The target is V-type ATP synthase subunit F from Candidatus Lokiarchaeota archaeon.

Target sequence: MSEQKKIHIIGYDELVILMGLLGIEGTVVDDSNKFMDIFEKLTQNSAISVILIAMDLPDNIIDYLIDFKINTSKPFIYLIPDIFQKGIDERSVFLKKIYKQKGKLLP

Starting nanobody, numbered sequentially along the chain: QLQLVESGGGLVQAGGSLRLSCTASGSTNASGWFRQGPGKEREFVAVIITSTGRTYYVDSVKGRFTISRDNAKNTLYLQMNSLKSEDTAVYYCAAVVVRDGYNTHYWGKGTRVTVSS

Co-folded model of the target and the binder:
Amino acid sequence: MSEQKKIHIIGYDELVILMGLLGIEGTVVDDSNKFMDIFEKLTQNSAISVILIAMDLPDNIIDYLIDFKINTSKPFIYLIPDIFQKGIDERSVFLKKIYKQKGKLLP
Amino acid sequence: QLQLVESGGGLVQAGGSLRLSCTASGSTNASGWFRQGPGKEREFVAVIITSTGRTYYVDSVKGRFTISRDNAKNTLYLQMNSLKSEDTAVYYCAAVVVRDGYNTHYWGKGTRVTVSS
Repeated sequence: MSEQKKIHIIGYDELVILMGLLGIEGTVVDDSNKFMDIFEKLTQNSAISVILIAMDLPDNIIDYLIDFKINTSKPFIYLIPDIFQKGIDERSVFLKKIYKQKGKLLP
Repeated sequence: QLQLVESGGGLVQAGGSLRLSCTASGSTNASGWFRQGPGKEREFVAVIITSTGRTYYVDSVKGRFTISRDNAKNTLYLQMNSLKSEDTAVYYCAAVVVRDGYNTHYWGKGTRVTVSS
């Protein structure tokens, strides 16, 4: 049986929107209180192999994600730096790198 | 279902200019241009965020290409100057609409640009 392997991004609107243009499905979240419900649904979707997280999260959620990475083999979790604090040239380089590397993020 | 229609492709001499257009059937949260050259993978060229007007370019086109948008007409433009043979590709319009938090991606069918030496 061939399973489709996908990347899903969760986080603040601009990066999620930009990743959508790069072909990465995503969910816009504006509040860390909503993060856990969405994250748990994503982990239950076997088609999703990689979750990219592009938002600020409180320490207790970061601690949970660390435990998740240690105790769970799938999906892979990556935190993306806040590119909106960077200059325009750095943001463009970051987007190019993500687009170029998105296939390598899949396990 | 959002519709995206590109136009403006064609044959142009190296060093020349061309303007691509993409008309969307509705509002978008972001839109942009991608291209696929012969025997190459599709690559990011330029994007613009609807709400902020922020733009992003791949390094190889910076200073030569300009993305812009006419919000009243839902039309996206790519002004391509100082064209090189390496810019030869099918250029695709792309857009994202966010509904209920989820991004949805749309592609146009593409318009061919050929840069002759």

The structures, and each change's effect on binding, are computed rather than measured.

## Mutant 1: N103R

Engineered into the starting nanobody, our first template, N103R is predicted to loosen binding. The binder's N103 hydrogen-bonds to the backbone of target V16, I24 and G26, and also pairs its main chain with G26. Arginine keeps the bonds to V16 and I24 but loses G26, and the pose shifts, giving up some packing on target I17, L21 and L22 for contacts with D13 and E14. It is probably too long for this site.

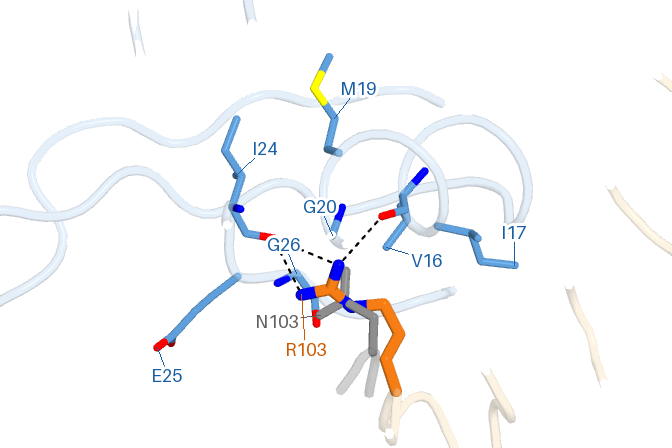
N103R with target V16, I24, E25 and G26, showing the old side chain in gray, the new one in orange and the target's residues in blue. Each close-up shows one of several predicted models, with close polar atoms joined by dashes; a bond that most other predictions lack is treated as absent in the text.

## Mutant 2: N29H

The predicted affinity with N29H about equals that of the template. Histidine rests against target I17 just as asparagine does and finds no new partner, so N29 stays.

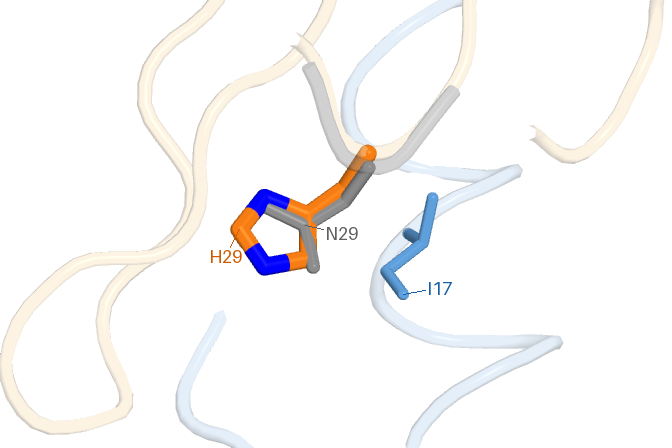
N29H beside target I17.

## Mutant 3: H105Y

Once H105Y is introduced, the nanobody is expected to bind more weakly. Its H105 lies against target G20 and G23 and hydrogen-bonds to the G20 backbone. The tyrosine mutant cannot be placed reliably, so we can only suspect that the larger ring fits poorly so near the target's main chain.

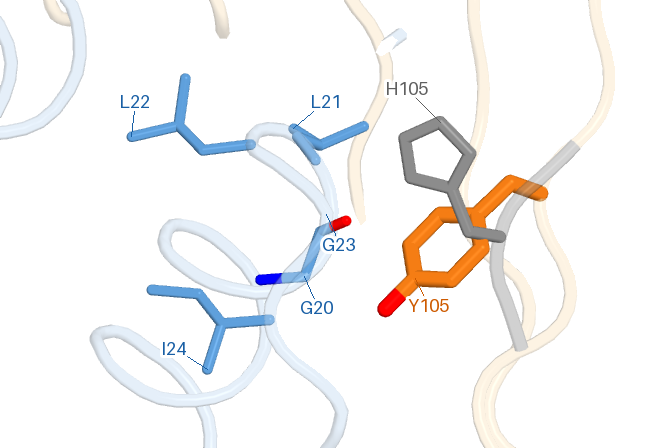
H105Y with target G20 through I24.

## Mutant 4: Y102S

Relative to the template, Y102S gives a roughly equivalent binder in the model. Tyrosine leans on target T27, whereas serine only grazes target G26. A few contacts elsewhere also go, without evident cost. The ring appears dispensable, though the template keeps it.

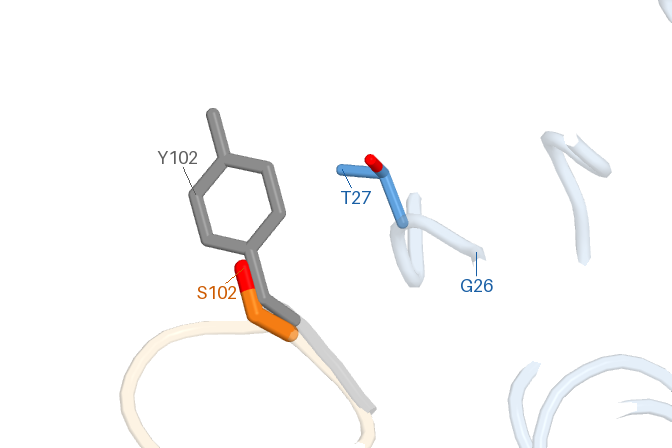
Y102S near target G26 and T27.

## Mutant 5: V98I

Built into the template, V98I is predicted to tighten binding. Both side chains touch target I17 and V28, and isoleucine's extra carbon plausibly fills this hydrophobic space better. The binder's N103 also gains packing on target V16 and G20, while its A30 and I49 ease away from target L21 and E14, respectively. V98I is carried forward.

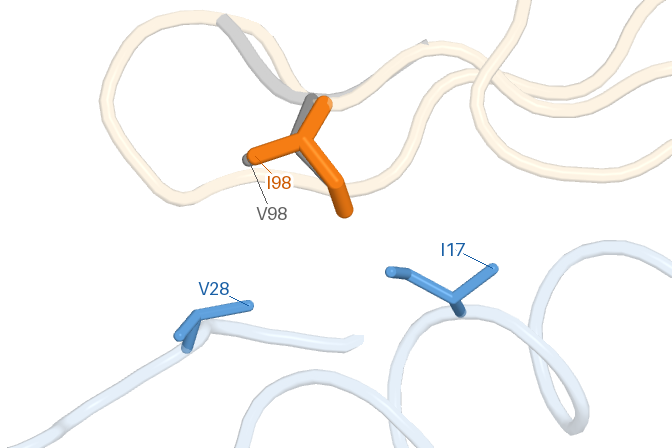
V98I with target I17 and V28.

## Mutant 6: N29Y

The computed affinity with N29Y falls far below the template's. Asparagine sits against target I17, but the mutant yields no trustworthy structure for comparison. Since histidine is tolerated here, tyrosine may simply exceed the available room.

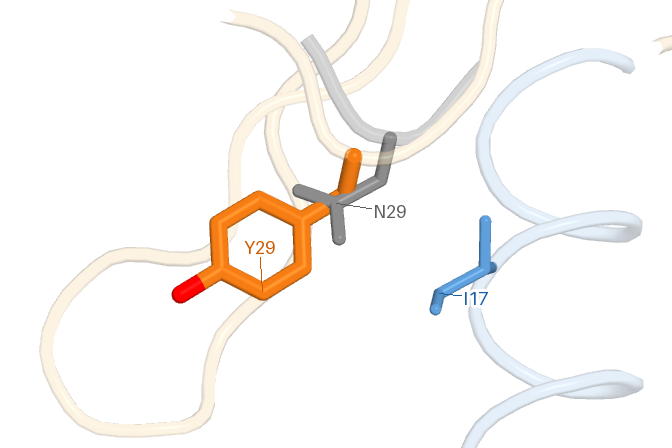
N29Y beside target I17.

## Mutant 7: N103G

With N103G in place, the nanobody becomes a much weaker binder in the prediction. Glycine removes the amide that bonds to the backbone of target V16, I24 and G26, and the binding mode becomes uncertain. Together with the arginine result, this suggests that N103 is an anchor whose length and hydrogen-bonding geometry both matter.

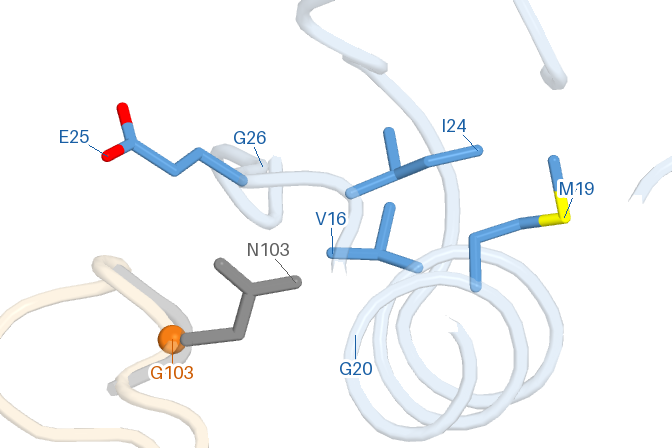
N103G with target V16, G20, I24 and G26.

## Mutant 8: A95Y

Compared with the template, A95Y makes a poorer predicted binder. Tyrosine, like alanine, hardly reaches target L21. The binder's A30 regains contact with that leucine, but its F44 leaves target Y99. The added bulk may disturb the base of CDR3 while contributing no interface of its own.

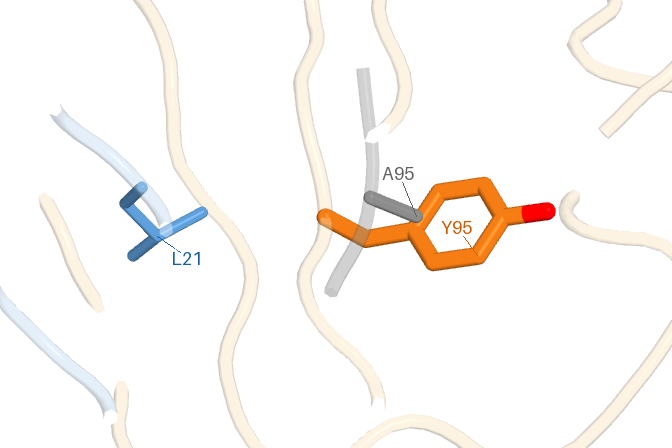
A95Y near target L21.

## Mutant 9: V96A

Introducing V96A into the template loosens the modelled binding. Valine covers target I17, G20 and L21, whereas alanine no longer reaches I17. Binder R42 also replaces F44 against target Y99. The likely cost is thinner hydrophobic coverage of the target helix.

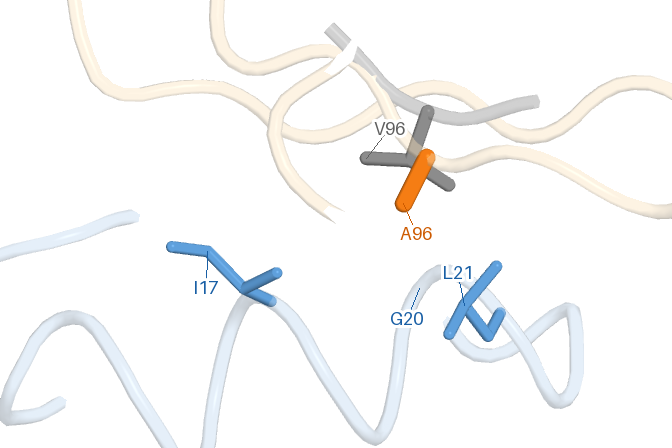
V96A with target I17, G20 and L21.

## Mutant 10: H105Q

The affinity predicted for H105Q exceeds that of the template. Histidine hydrogen-bonds to the backbone of target G20, while glutamine reaches that of L21 as well, and binder I49 returns to target E14. A flexible amide seems to suit this exposed main chain better than either ring. H105Q joins V98I in the template.

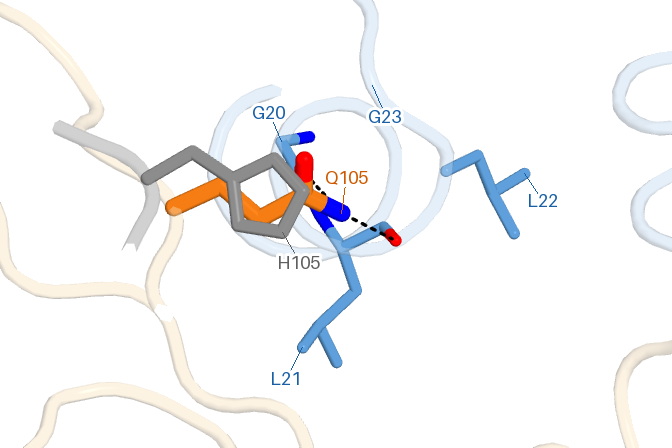
H105Q with target G20 through G23.

## Mutant 11: I49V

Once I49V is made, the nanobody is expected to bind neither more tightly nor more weakly. Valine keeps the contacts with target E14 and L18, so isoleucine's extra carbon apparently adds little here. The template retains I49.

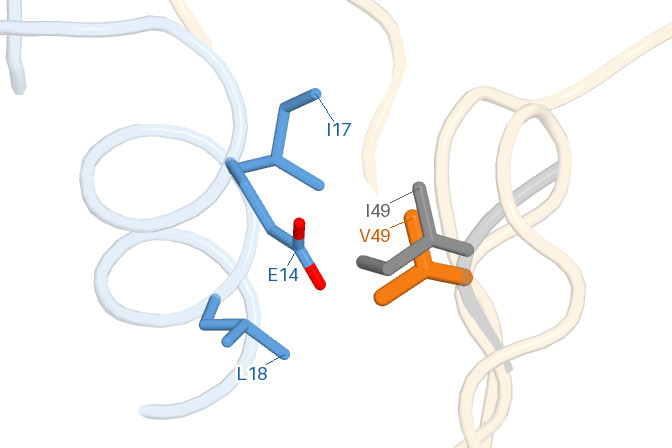
I49V with target E14, I17 and L18.

## Mutant 12: G101V

Against the template, G101V is computed to be a comparable binder. The main-chain hydrogen bond to target V28 survives, and valine adds a contact with target T27 to no clear benefit. This position probably works mainly through its backbone, and glycine stays.

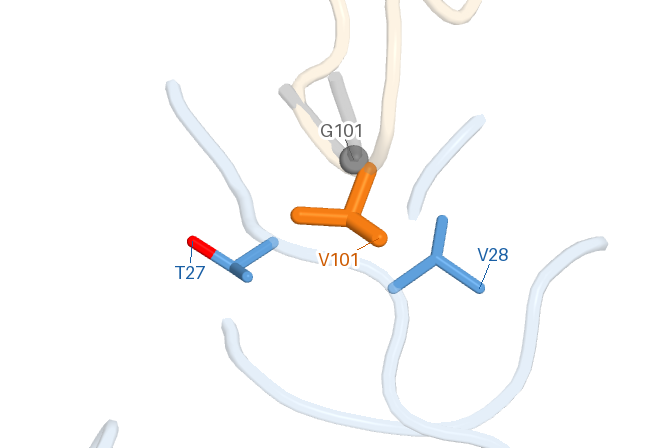
G101V beside target T27 and V28.

## Mutant 13: A30L

Placed in the template, A30L is predicted to loosen binding sharply. Alanine only brushes target I17 and L21, while leucine presses on both and on L18. Farther off, binder V58 loses target K96, which forms a salt bridge with binder D59. Although leucine's chemistry matches the hydrophobic helix, its volume probably keeps the nanobody from seating properly.

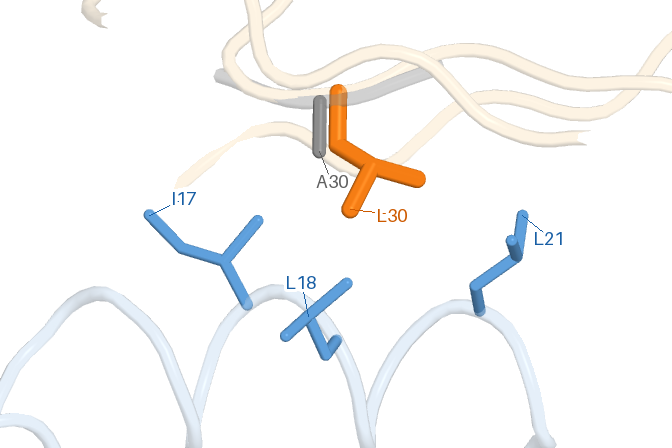
A30L with target I17, L18 and L21.

## Mutant 14: A95I

The modelled affinity with A95I trails the template's. Isoleucine remains at the fringe of target L21, and binder Y56 loses its hydrogen bond to target E14. As with tyrosine, a larger residue here seems to act indirectly, perhaps by crowding its neighbours within the nanobody.

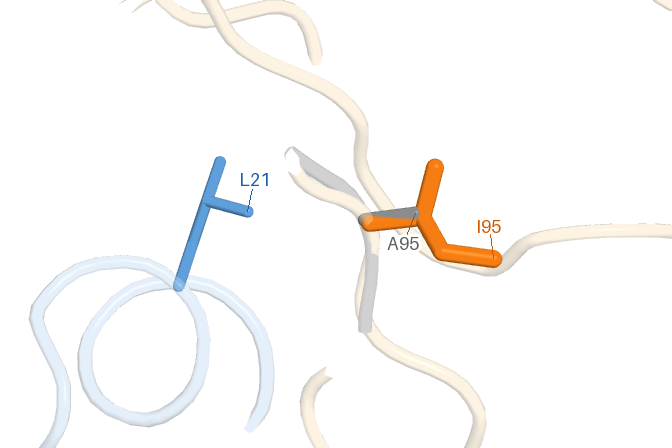
A95I near target L21.

## Mutant 15: R54K

With R54K introduced, predicted binding is essentially unchanged. Lysine keeps the salt bridge to target E14 and, like arginine, lies near the positive charge of target R91. Packing on E14 goes, as does the bond from binder Q105 to target G20. Either cation appears adequate, and R54 remains.

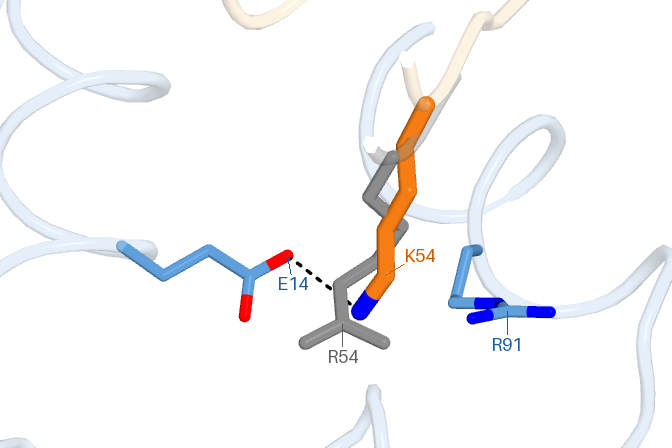
R54K with target E14 and R91.

## Mutant 16: Y56W

Relative to the template, Y56W makes an equivalent binder by prediction. Tyrosine hydrogen-bonds to target E14 and lies against L18, R91 and L95. Tryptophan keeps only L18 and picks up target F84, while binder V58 and K62 lose target K96 and D89. The broader ring may offset these losses, but the change is not kept.

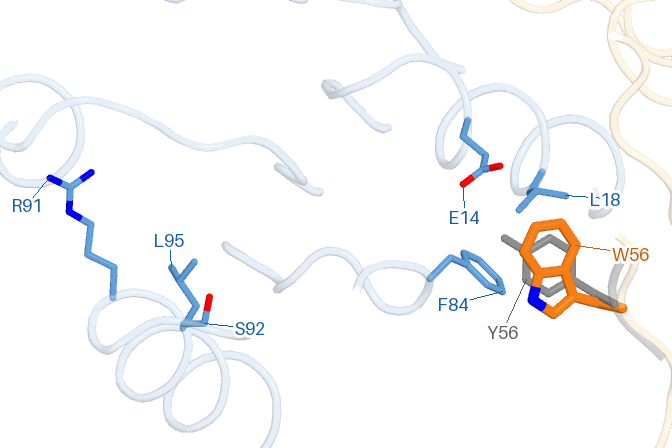
Y56W among target E14, L18, F84, R91 and L95.

## Mutant 17: A30G

Engineered into the template, A30G tightens the computed binding. Glycine, like alanine, scarcely meets target I17 and L21, so its own contacts do not explain the gain. Binder I49 now reaches target I17, while binder N103 loses packing on target G20. Given the penalty for leucine, removing the methyl may let the helix settle more comfortably. A30G is carried forward.

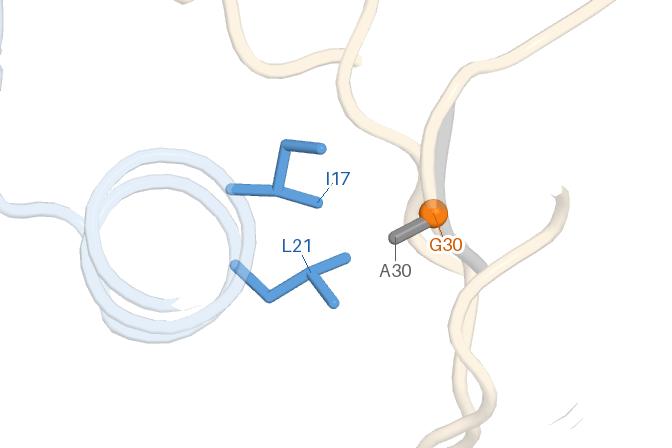
A30G with target I17 and L21.

## Mutant 18: G32L

The expected affinity with G32L lies far below the template's. Glycine only skims target L21, whereas leucine pushes against it and target Y99. The surrounding binder residues rearrange: F34 loses target L22, V47 moves from L21 to L18, and I49 loses I17. The leucine probably acts as a wedge between the surfaces.

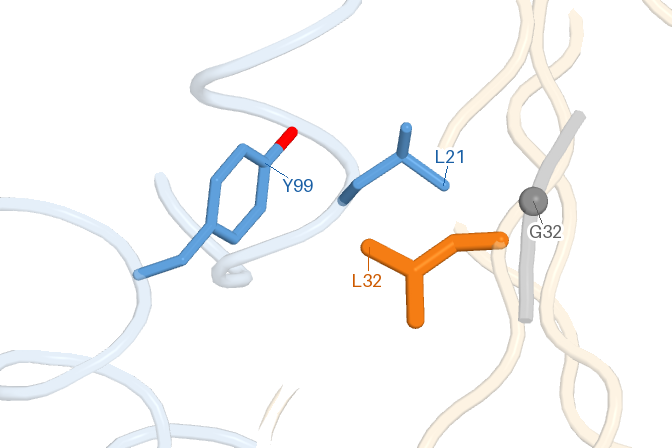
G32L with target L21 and Y99.

## Mutant 19: Y102F

Once Y102F is introduced, the nanobody is predicted to bind about as well as before. In this template tyrosine rests on target H8, while phenylalanine lies on target T27. In keeping with the serine result, neither contact seems decisive, and Y102 stays.

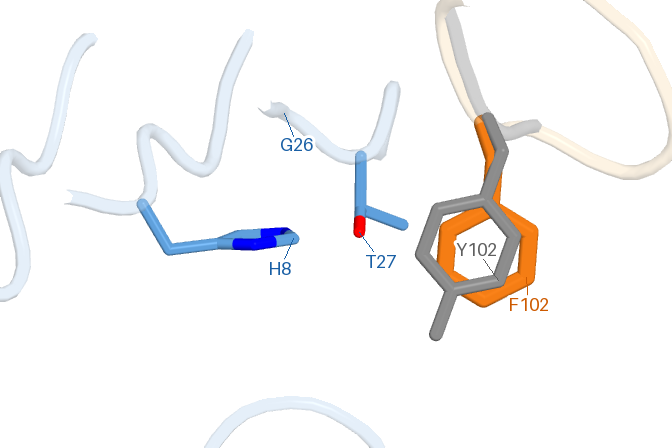
Y102F with target H8, G26 and T27.

## What the target wants

The best design carries A30G/V98I/H105Q. It has a confidently modelled interface and is predicted to bind far better than the starting nanobody.

Its sequence: QLQLVESGGGLVQAGGSLRLSCTASGSTNGSGWFRQGPGKEREFVAVIITSTGRTYYVDSVKGRFTISRDNAKNTLYLQMNSLKSEDTAVYYCAAVVIRDGYNTQYWGKGTRVTVSS

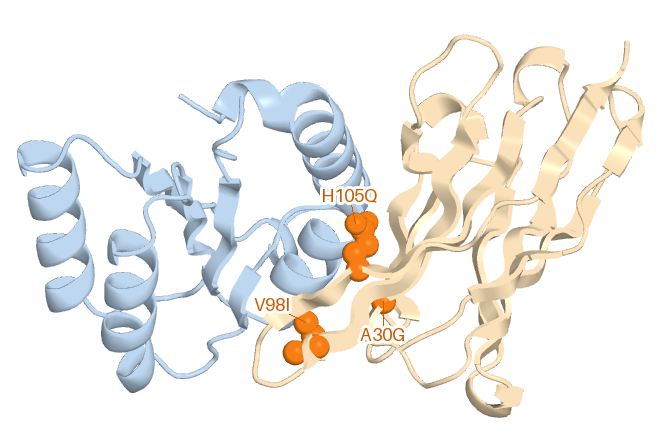
The final complex, with the target pale blue, the binder pale orange and the changes A30G/V98I/H105Q as orange spheres.

The predictions favor a binder that covers the hydrophobic helix around target I17, L18 and L21 and offers amides to the backbone nearby. In the binder, that means branched aliphatic side chains at V96 and I98, supported by V47 and I49, with asparagine at 103 and glutamine at 105. Around this core, binder F34 and F44 meet target Y99, a cation at 54 pairs with target E14, and an aromatic ring at 56 covers target L18. Binder positions 49, 54, 56, 101 and 102 tolerate the alternatives tried.

The predictions also favor leaving the helix room, with glycine at binder positions 30 and 32 and alanine at 95. They disfavor bulk at those sites even when it adds contacts, along with tyrosine at 29 or 105, trimming V96 to alanine, and replacing N103 with arginine or glycine.